# Tuning a minibinder against RecX

The target is regulatory protein RecX from Sporomusaceae, or possibly one domain of it.

Target sequence: MTSNSSTALHDAVKLLAGRSLSEKELLTKLRQKGWEEQEVSAALDKLRLRGYINDEALCRQLFTAYINSSKHGLKYILAKLKNRGLDISLIQNEIVDYDYQSEYERALIMAQRKFARQTEVAQDKIARFLLTKGFTNSTVVKVINEITGQV

Starting binder: MSYEEQIKALVVELFSKYPDDEALIKAIKLFFANINSPSFKKLEKAILDKLKAIKKELEAEDKQ

Predicted structure:
């Protein structure tokens, strides 16, 4: 059996083979393995230059996956992308074309299903439900107005 | 083993032996770029075949 874990770069490729990681996630994992900062920096530079990591592509792929799941609003998606160590400028690029009308329609259906058998629903219960799913404040207000008939 | 698992094993093996080979770098880049893509299932056999071909070429060069 031959040892294959002799450099930070080798460890990084092994980690990436197991799971797609952002540059920040990979930096954190290499630090946790005990690699010196200069070795980590050099490995990340090589990975970036070789195209083995690409935070822009990862951000786009993850954003698309969350949109296709349809279960959550934009605030949830942004929080998840941030927790993956993705830079705010990359996240902002993805939200330029976000379909807020589709968000409203999804949130309305979810709220109607959740509260379908109630003749009078407290607005704060609707708001808490939708905010927990990460829908935007504008979406929450629109859905509450539709369900309750209030102006 | 699934095609994805075979690819992962080959990437680790070949990178440890030939970390600077240009054809291998391009193949590993292709794998990492597509692993999270919804179209990866369509690409996985092609990526695996490419890695196997690279392995054959590199092992043949080592015998010379």
């Amino acid at each position: 059996m031959t040892s294959n874990s002799s450099t930070a770069l080798h460890d990084a490729v092994k980690l990436l083979a197991g799971r797609s990681l952002s540059e920040k996630e990979l930096l954190t994992k290499l630090r946790q393995k005990g690699w010196e900062e200069q070795e980590v920096s050099a490995a990340l530079d090589k990975l970036r230059l070789r195209g083995y990591i690409n935070d822009e592509a990862l951000c786009r792929q993850l954003f698309t996956a969350y949109i296709n799941s349809s279960k959550h609003g934009l605030k949830y998606i942004l929080a998840k992308l941030k927790n993956r160590g993705l830079d705010i400028s990359l996240i902002q690029n993805e939200i330029v074309d976000y379909d807020y009308q589709s968000e409203y329609e999804r949130a309305l259906i979810m709220a109607q299903r959740k509260f379908a058998r109630q003749t009078e629903v407290a607005q704060d219960k609707i708001a808490r439900f939708l905010l927990t799913k990460g829908f935007t404040n504008s979406t929450v207000v629109k859905v509450i107005n539709e369900i309750t008939g209030q102006v | 083993m699934s095609y994805e698992e075979q690819i992962k094993a080959l990437v680790v093996e070949l990178f440890s032996k030939y970390p600077d080979d240009e054809a291998l770098i391009k193949a590993i880049k292709l794998f990492f770029a597509n692993i999270n893509s919804p179209s990866f299932k369509k690409l996985e056999k092609a990526i695996l075949d490419k890695l196997k071909a690279i392995k054959k070429e590199l092992e043949a060069e080592d015998k010379q």

All structures and effects here come from computation, not from experiment.

## 1. A33S

Q: How does A33S affect the starting binder's predicted binding strength?

A: Predicted strength increases. In binder helix 2, both alanine and serine hydrogen-bond to target Q61 through the backbone, so the contacts don't explain the gain. This candidate becomes the baseline, the best design so far.

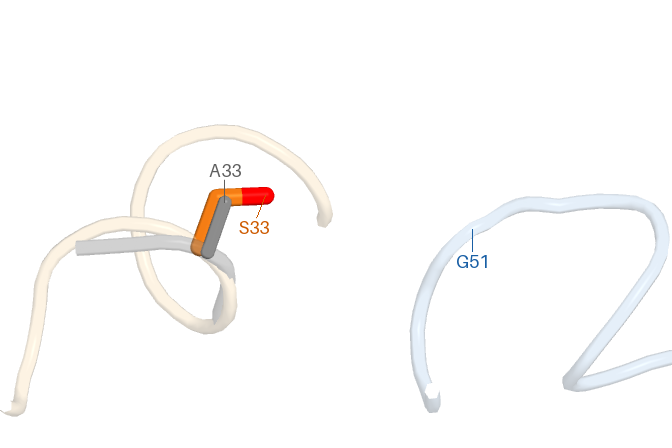
A33S near target G51, with the old side chain gray, the new one orange and target residues blue. Here and below, any dashes link polar atoms that lie close in one sampled model; the text follows the consensus of the predictions, so the two can differ.

## 2. V12G, I35M, N36Y

Q: Do V12G, I35M and N36Y together damage predicted binding?

A: They do, severely, and no reliable binding arrangement emerges. In the baseline, V12 in helix 1 rests against target K14. Loop residue I35 grazes target S20, while its neighbor N36 hydrogen-bonds to S20 and contacts target Q61. Glycine may loosen the helix, and tyrosine may crowd the loop, but neither can be singled out. The baseline stays.

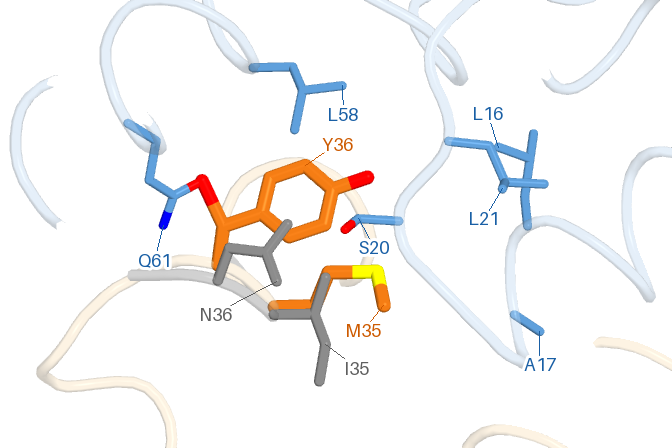
N36Y and I35M with target L16, A17, S20, L21, L58 and Q61.

## 3. E44A

Q: Is E44A predicted to give a stronger binder, a weaker one or no change?

A: A much weaker one, with no dependable placement on the target, so it is dropped. E44 in binder helix 3 has no lasting target contact to explain this. It may support the binder's own fold.

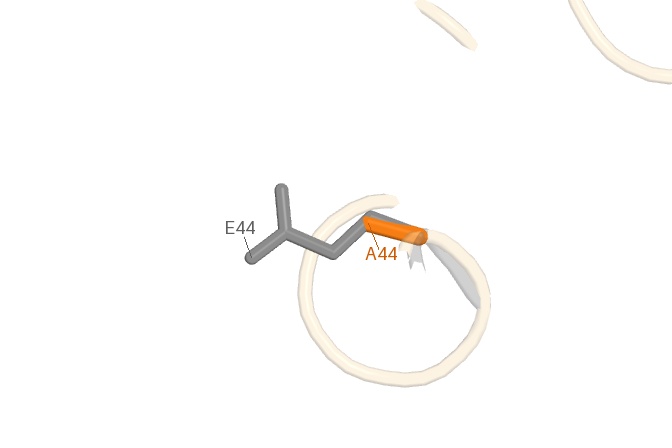
E44A laid onto the baseline's pose, with no target residue close enough to draw.

## 4. K8R, S16G, I35V

Q: Is the candidate with K8R, S16G and I35V predicted to bind more tightly than the baseline?

A: Yes, it is. In helix 1, R8 keeps lysine's contact with target A17 and adds a hydrogen bond to its backbone, a natural role for arginine's guanidinium group. Binder positions 16 and 35 still only brush target H10 and S20, respectively. No single mutation can take the credit, and all three enter the baseline.

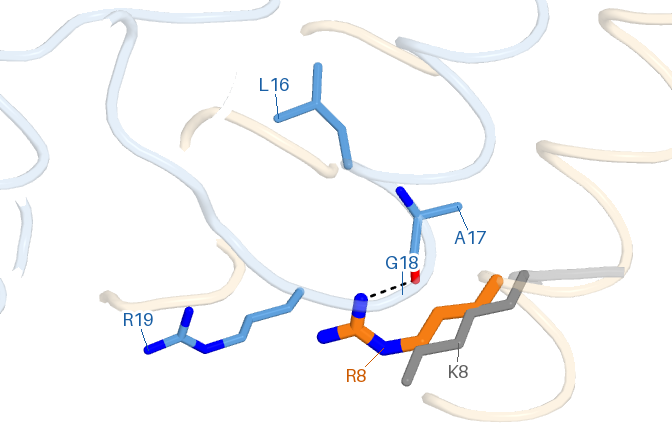
K8R with target L16, A17, G18 and R19.

## 5. E5Q, I25P, L30E

Q: Do E5Q, I25P and L30E strengthen predicted binding?

A: No, it gets far weaker, and the complex becomes uncertain. Binder E5 and L30 have no persistent target contacts, whereas I25 lies against target R50 and Y52. Proline could disrupt helix 2 there, though the other mutations may contribute. None is kept.

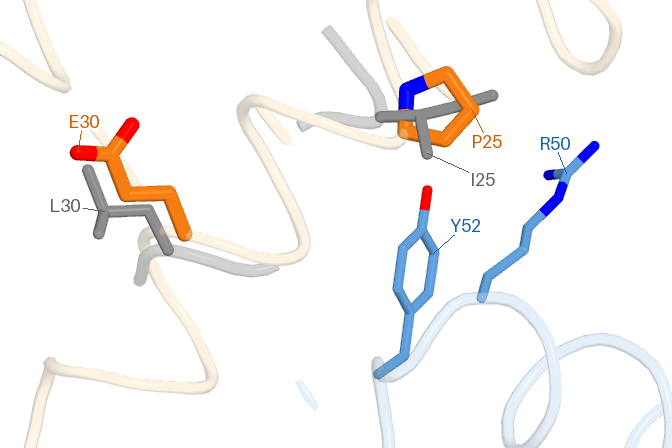
I25P and L30E with target R50 and Y52.

## 6. K29E

Q: What does K29E do to predicted binding strength?

A: It is essentially unaffected. K29 in helix 2 lies against target G51 and Y52. Glutamate leaves G51, stays against Y52 and hydrogen-bonds to it, and forms a salt bridge with the positive target R50.

The binder also shifts. Its R8 gains hydrogen bonds to target S20 and the L16 backbone, plus contact with target R19. However, binder V12 loses target K14, F15 loses target L9, and P19 loses its backbone hydrogen bond to R50. Gains and losses appear to cancel, and K29 stays.

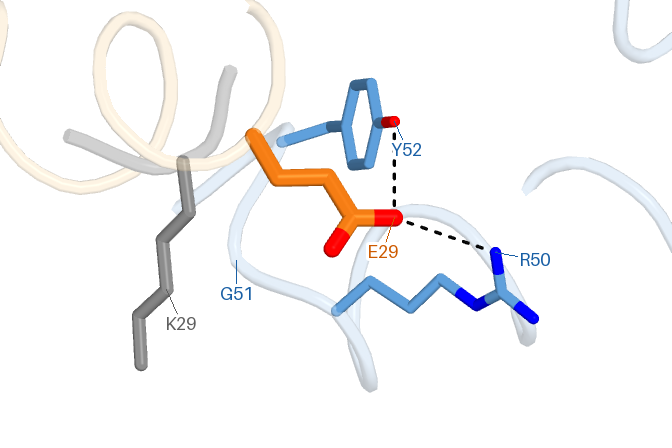
K29E with target R50, G51 and Y52.

## 7. R8K, S33I, S37L

Q: Do R8K, S33I and S37L harm predicted binding?

A: They do, greatly. K8 still touches target A17 but loses the hydrogen bond. I33 only skims target Q61, giving up its backbone hydrogen bond. Loop residue 37, previously without a stable contact, now sets a leucine against Q61. Hydrophobic groups may suit that polar side chain poorly, but the effects are entangled. The baseline holds.

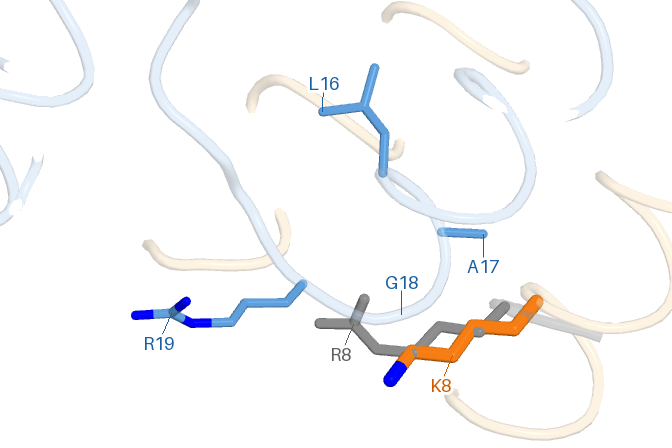
R8K with target L16, A17, G18 and R19.

## 8. R8K

Q: Where does R8K alone fall in the predictions: stronger, weaker or unchanged?

A: About unchanged, and R8 stays. Lysine retains contact with target A17 without the hydrogen bond, so that bond seems dispensable. This points to S33I, S37L or the combination for candidate 7's decline, and cautions against crediting arginine alone for candidate 4.

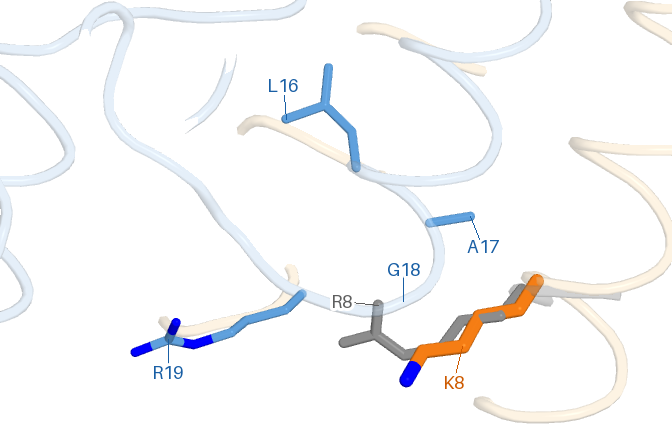
R8K alone, with target L16, A17, G18 and R19.

## 9. P19A, K29R, F32Q

Q: With P19A, K29R and F32Q, is the binder expected to hold the target more tightly?

A: No, predicted binding is much weaker, with no trustworthy pose. In the baseline, P19's backbone hydrogen-bonds to target R50, K29 meets target G51 and Y52, and F32 nestles against target L16, A17 and Y52. Putting polar glutamine on that hydrophobic patch is a plausible cause, though it is not isolated. All three are discarded.

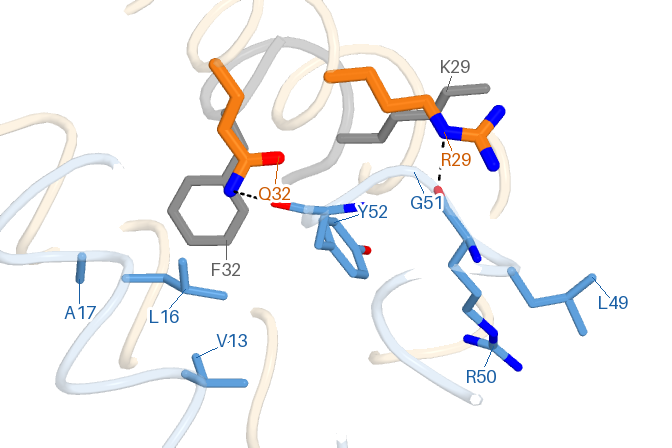
F32Q and K29R with target V13, L16, A17, L49, R50, G51 and Y52.

## 10. F32W

Q: Does F32W strengthen predicted binding?

A: No, it weakens it sharply, leaving the binder's placement in doubt. Tryptophan is aromatic too, but its larger ring system may not fit where helix 2 meets target L16, A17 and Y52. F32 stays.

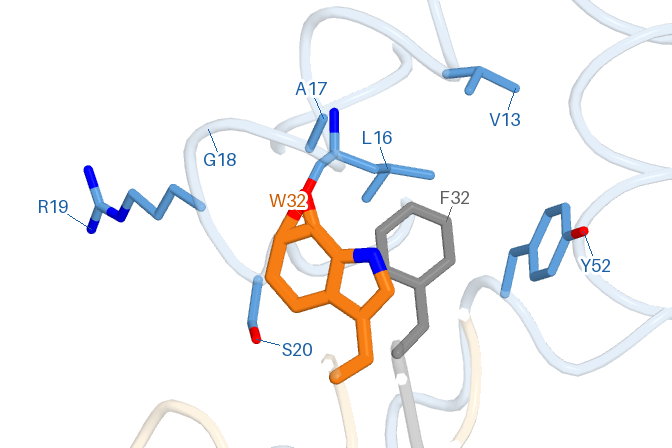
F32W with target V13, L16, A17, G18, R19, S20 and Y52.

## 11. P19G

Q: What is the predicted impact of P19G on binding strength?

A: Very little. This binder loop residue hydrogen-bonds to target R50 through its backbone, which glycine does too. Proline's ring therefore seems unnecessary, but with nothing gained, P19 remains.

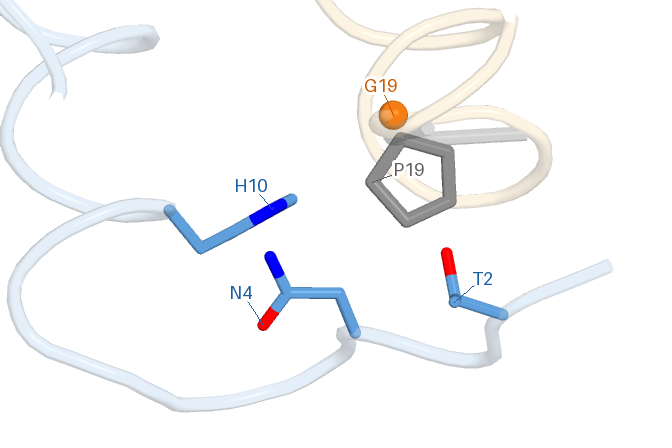
P19G with target T2, N4 and H10.

## 12. R8I

Q: Does R8I damage predicted binding?

A: It does, badly, and no convincing complex results. Losing the hydrogen bond to target A17 is unlikely to be the whole reason, since lysine manages without it. The position seems to prefer a long, flexible, positive side chain to a branched hydrophobic one. R8 is retained.

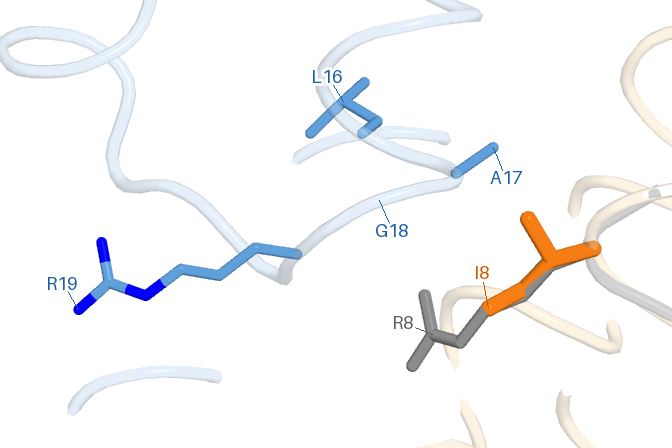
R8I laid onto the baseline's pose, with target L16, A17, G18 and R19.

## 13. V11T

Q: Does V11T count as a predicted gain, a loss or no change?

A: A large loss, with no well-defined pose. V11 in helix 1 only lightly meets target V13 and A17. Threonine has a similar shape but swaps a methyl for a hydroxyl, which may be costly in hydrophobic surroundings. V11 stays.

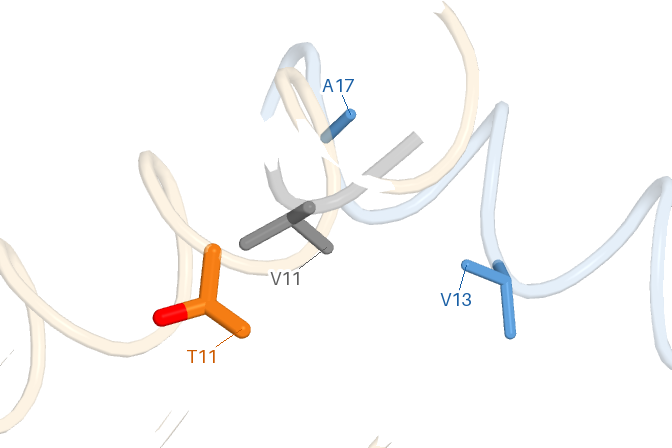
V11T with target V13 and A17.

## 14. F15H

Q: Is the F15H candidate predicted to bind more tightly than the baseline?

A: Yes, far more tightly. Like phenylalanine, histidine in helix 1 lays a flat ring against target L9, H10 and V13. It also hydrogen-bonds to H10. Adding a polar bond while preserving the packing probably explains the gain, and F15H joins the baseline.

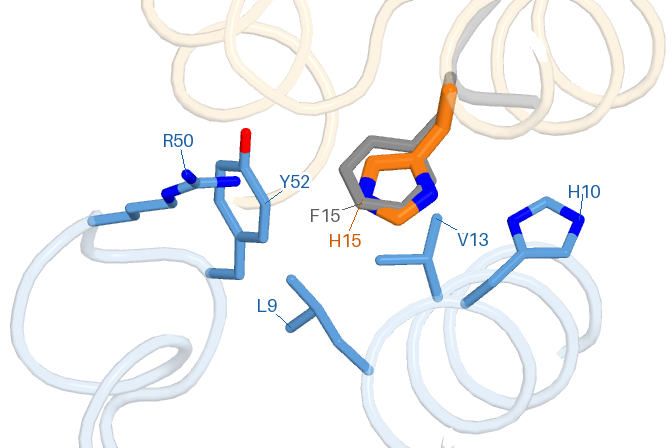
F15H with target L9, H10, V13, R50 and Y52.

## 15. K29F

Q: Does K29F strengthen predicted binding?

A: No, it stays about the same. Phenylalanine covers target G51 and Y52 just as lysine does, suggesting that positive charge is not needed here. The baseline keeps K29.

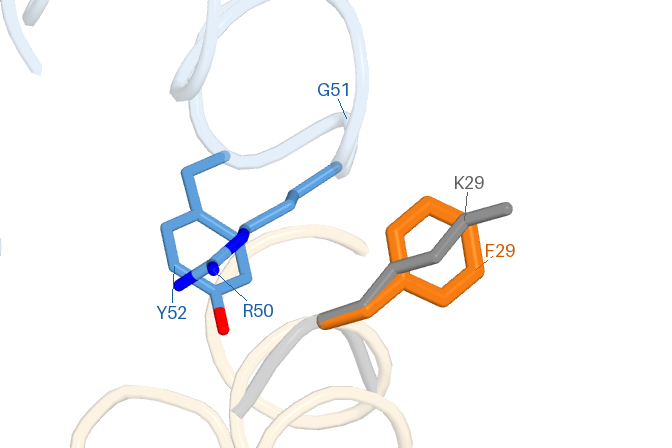
K29F with target R50, G51 and Y52.

## 16. K29Y

Q: How does K29Y change predicted binding strength?

A: Hardly at all. Tyrosine also rests on target G51 and Y52, and its hydroxyl adds no hydrogen bond to the target. Binder position 29 appears to accept varied chemistry, and lysine again stays.

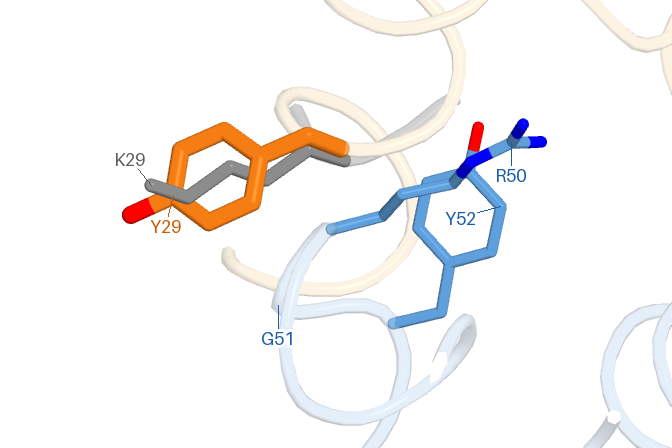
K29Y with target R50, G51 and Y52.

## 17. I25V

Q: Does I25V hurt predicted binding?

A: It doesn't; the prediction is stable. Valine is one carbon smaller yet still reaches target R50 and Y52 from helix 2, so a compact hydrophobic group seems sufficient. The baseline keeps I25.

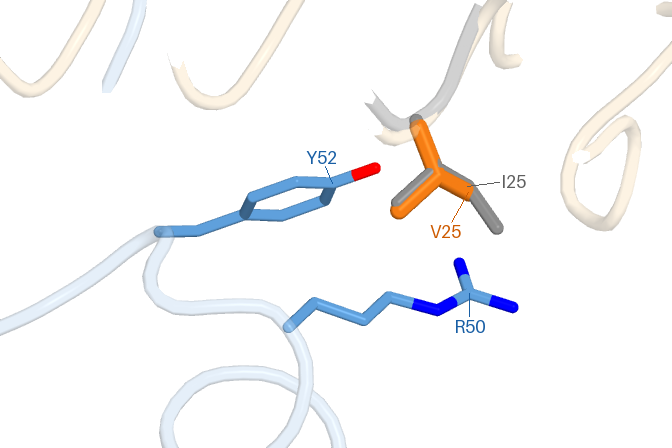
I25V with target R50 and Y52.

## 18. I28L

Q: Is I28L expected to make binding stronger, weaker or no different?

A: Essentially no different. Leucine preserves helix 2's hydrophobic contact with target Y52. Binder K29 loses touch with Y52 and binder F32 with target A17, at little apparent cost. The mutation is not adopted.

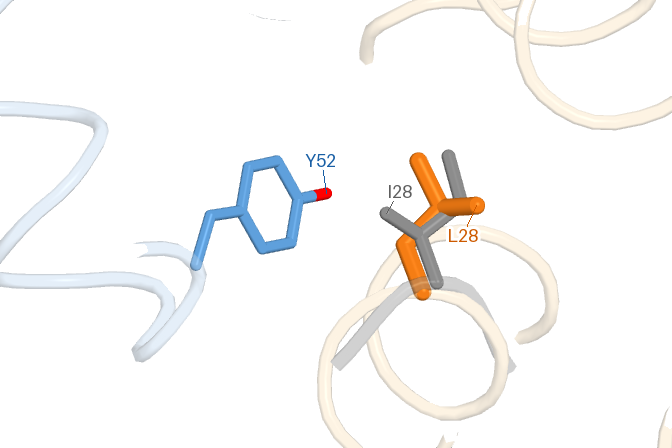
I28L with target Y52.

## What RecX wants from a binder

The best design is candidate 14, carrying K8R, F15H, S16G, A33S and I35V. It is predicted to bind far better than the starting binder, with a confidently modelled interface.

Final sequence: MSYEEQIRALVVELHGKYPDDEALIKAIKLFFSNVNSPSFKKLEKAILDKLKAIKKELEAEDKQ

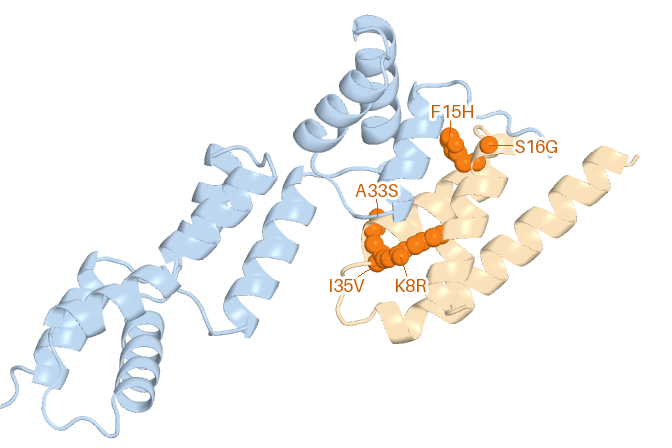
The final complex, with the target pale blue, the binder pale orange and side chains that differ from the start as orange spheres.

On binder helix 1, the predictions favor arginine or lysine at 8 beside target A17, valine at 11, and histidine at 15, which both fits against target L9, H10 and V13 and hydrogen-bonds to H10. Binder V12 adds contact with target K14.

On helix 2, they favor hydrophobic residues around target Y52: isoleucine or valine at 25, isoleucine or leucine at 28, and phenylalanine at 32, which also meets target L16 and A17. Position 29 is permissive. Serine is preferred to alanine at 33, although the early contacts with target Q61 are absent from the final model.

The binder's loops supply polar links. The backbone at 19 and the D20 carboxylate engage target R50, and N36 hydrogen-bonds to target S20, though D20 and N36 were never mutated alone.

The predictions argue against isoleucine at binder position 8, threonine at 11, tryptophan at 32 and alanine at 44, even though E44 has no lasting target contact. Helix-disrupting residues at 12 or 25, glutamine at 32, tyrosine at 36 and bulky hydrophobic groups at 33 or 37 are also suspect, but only from combined mutations.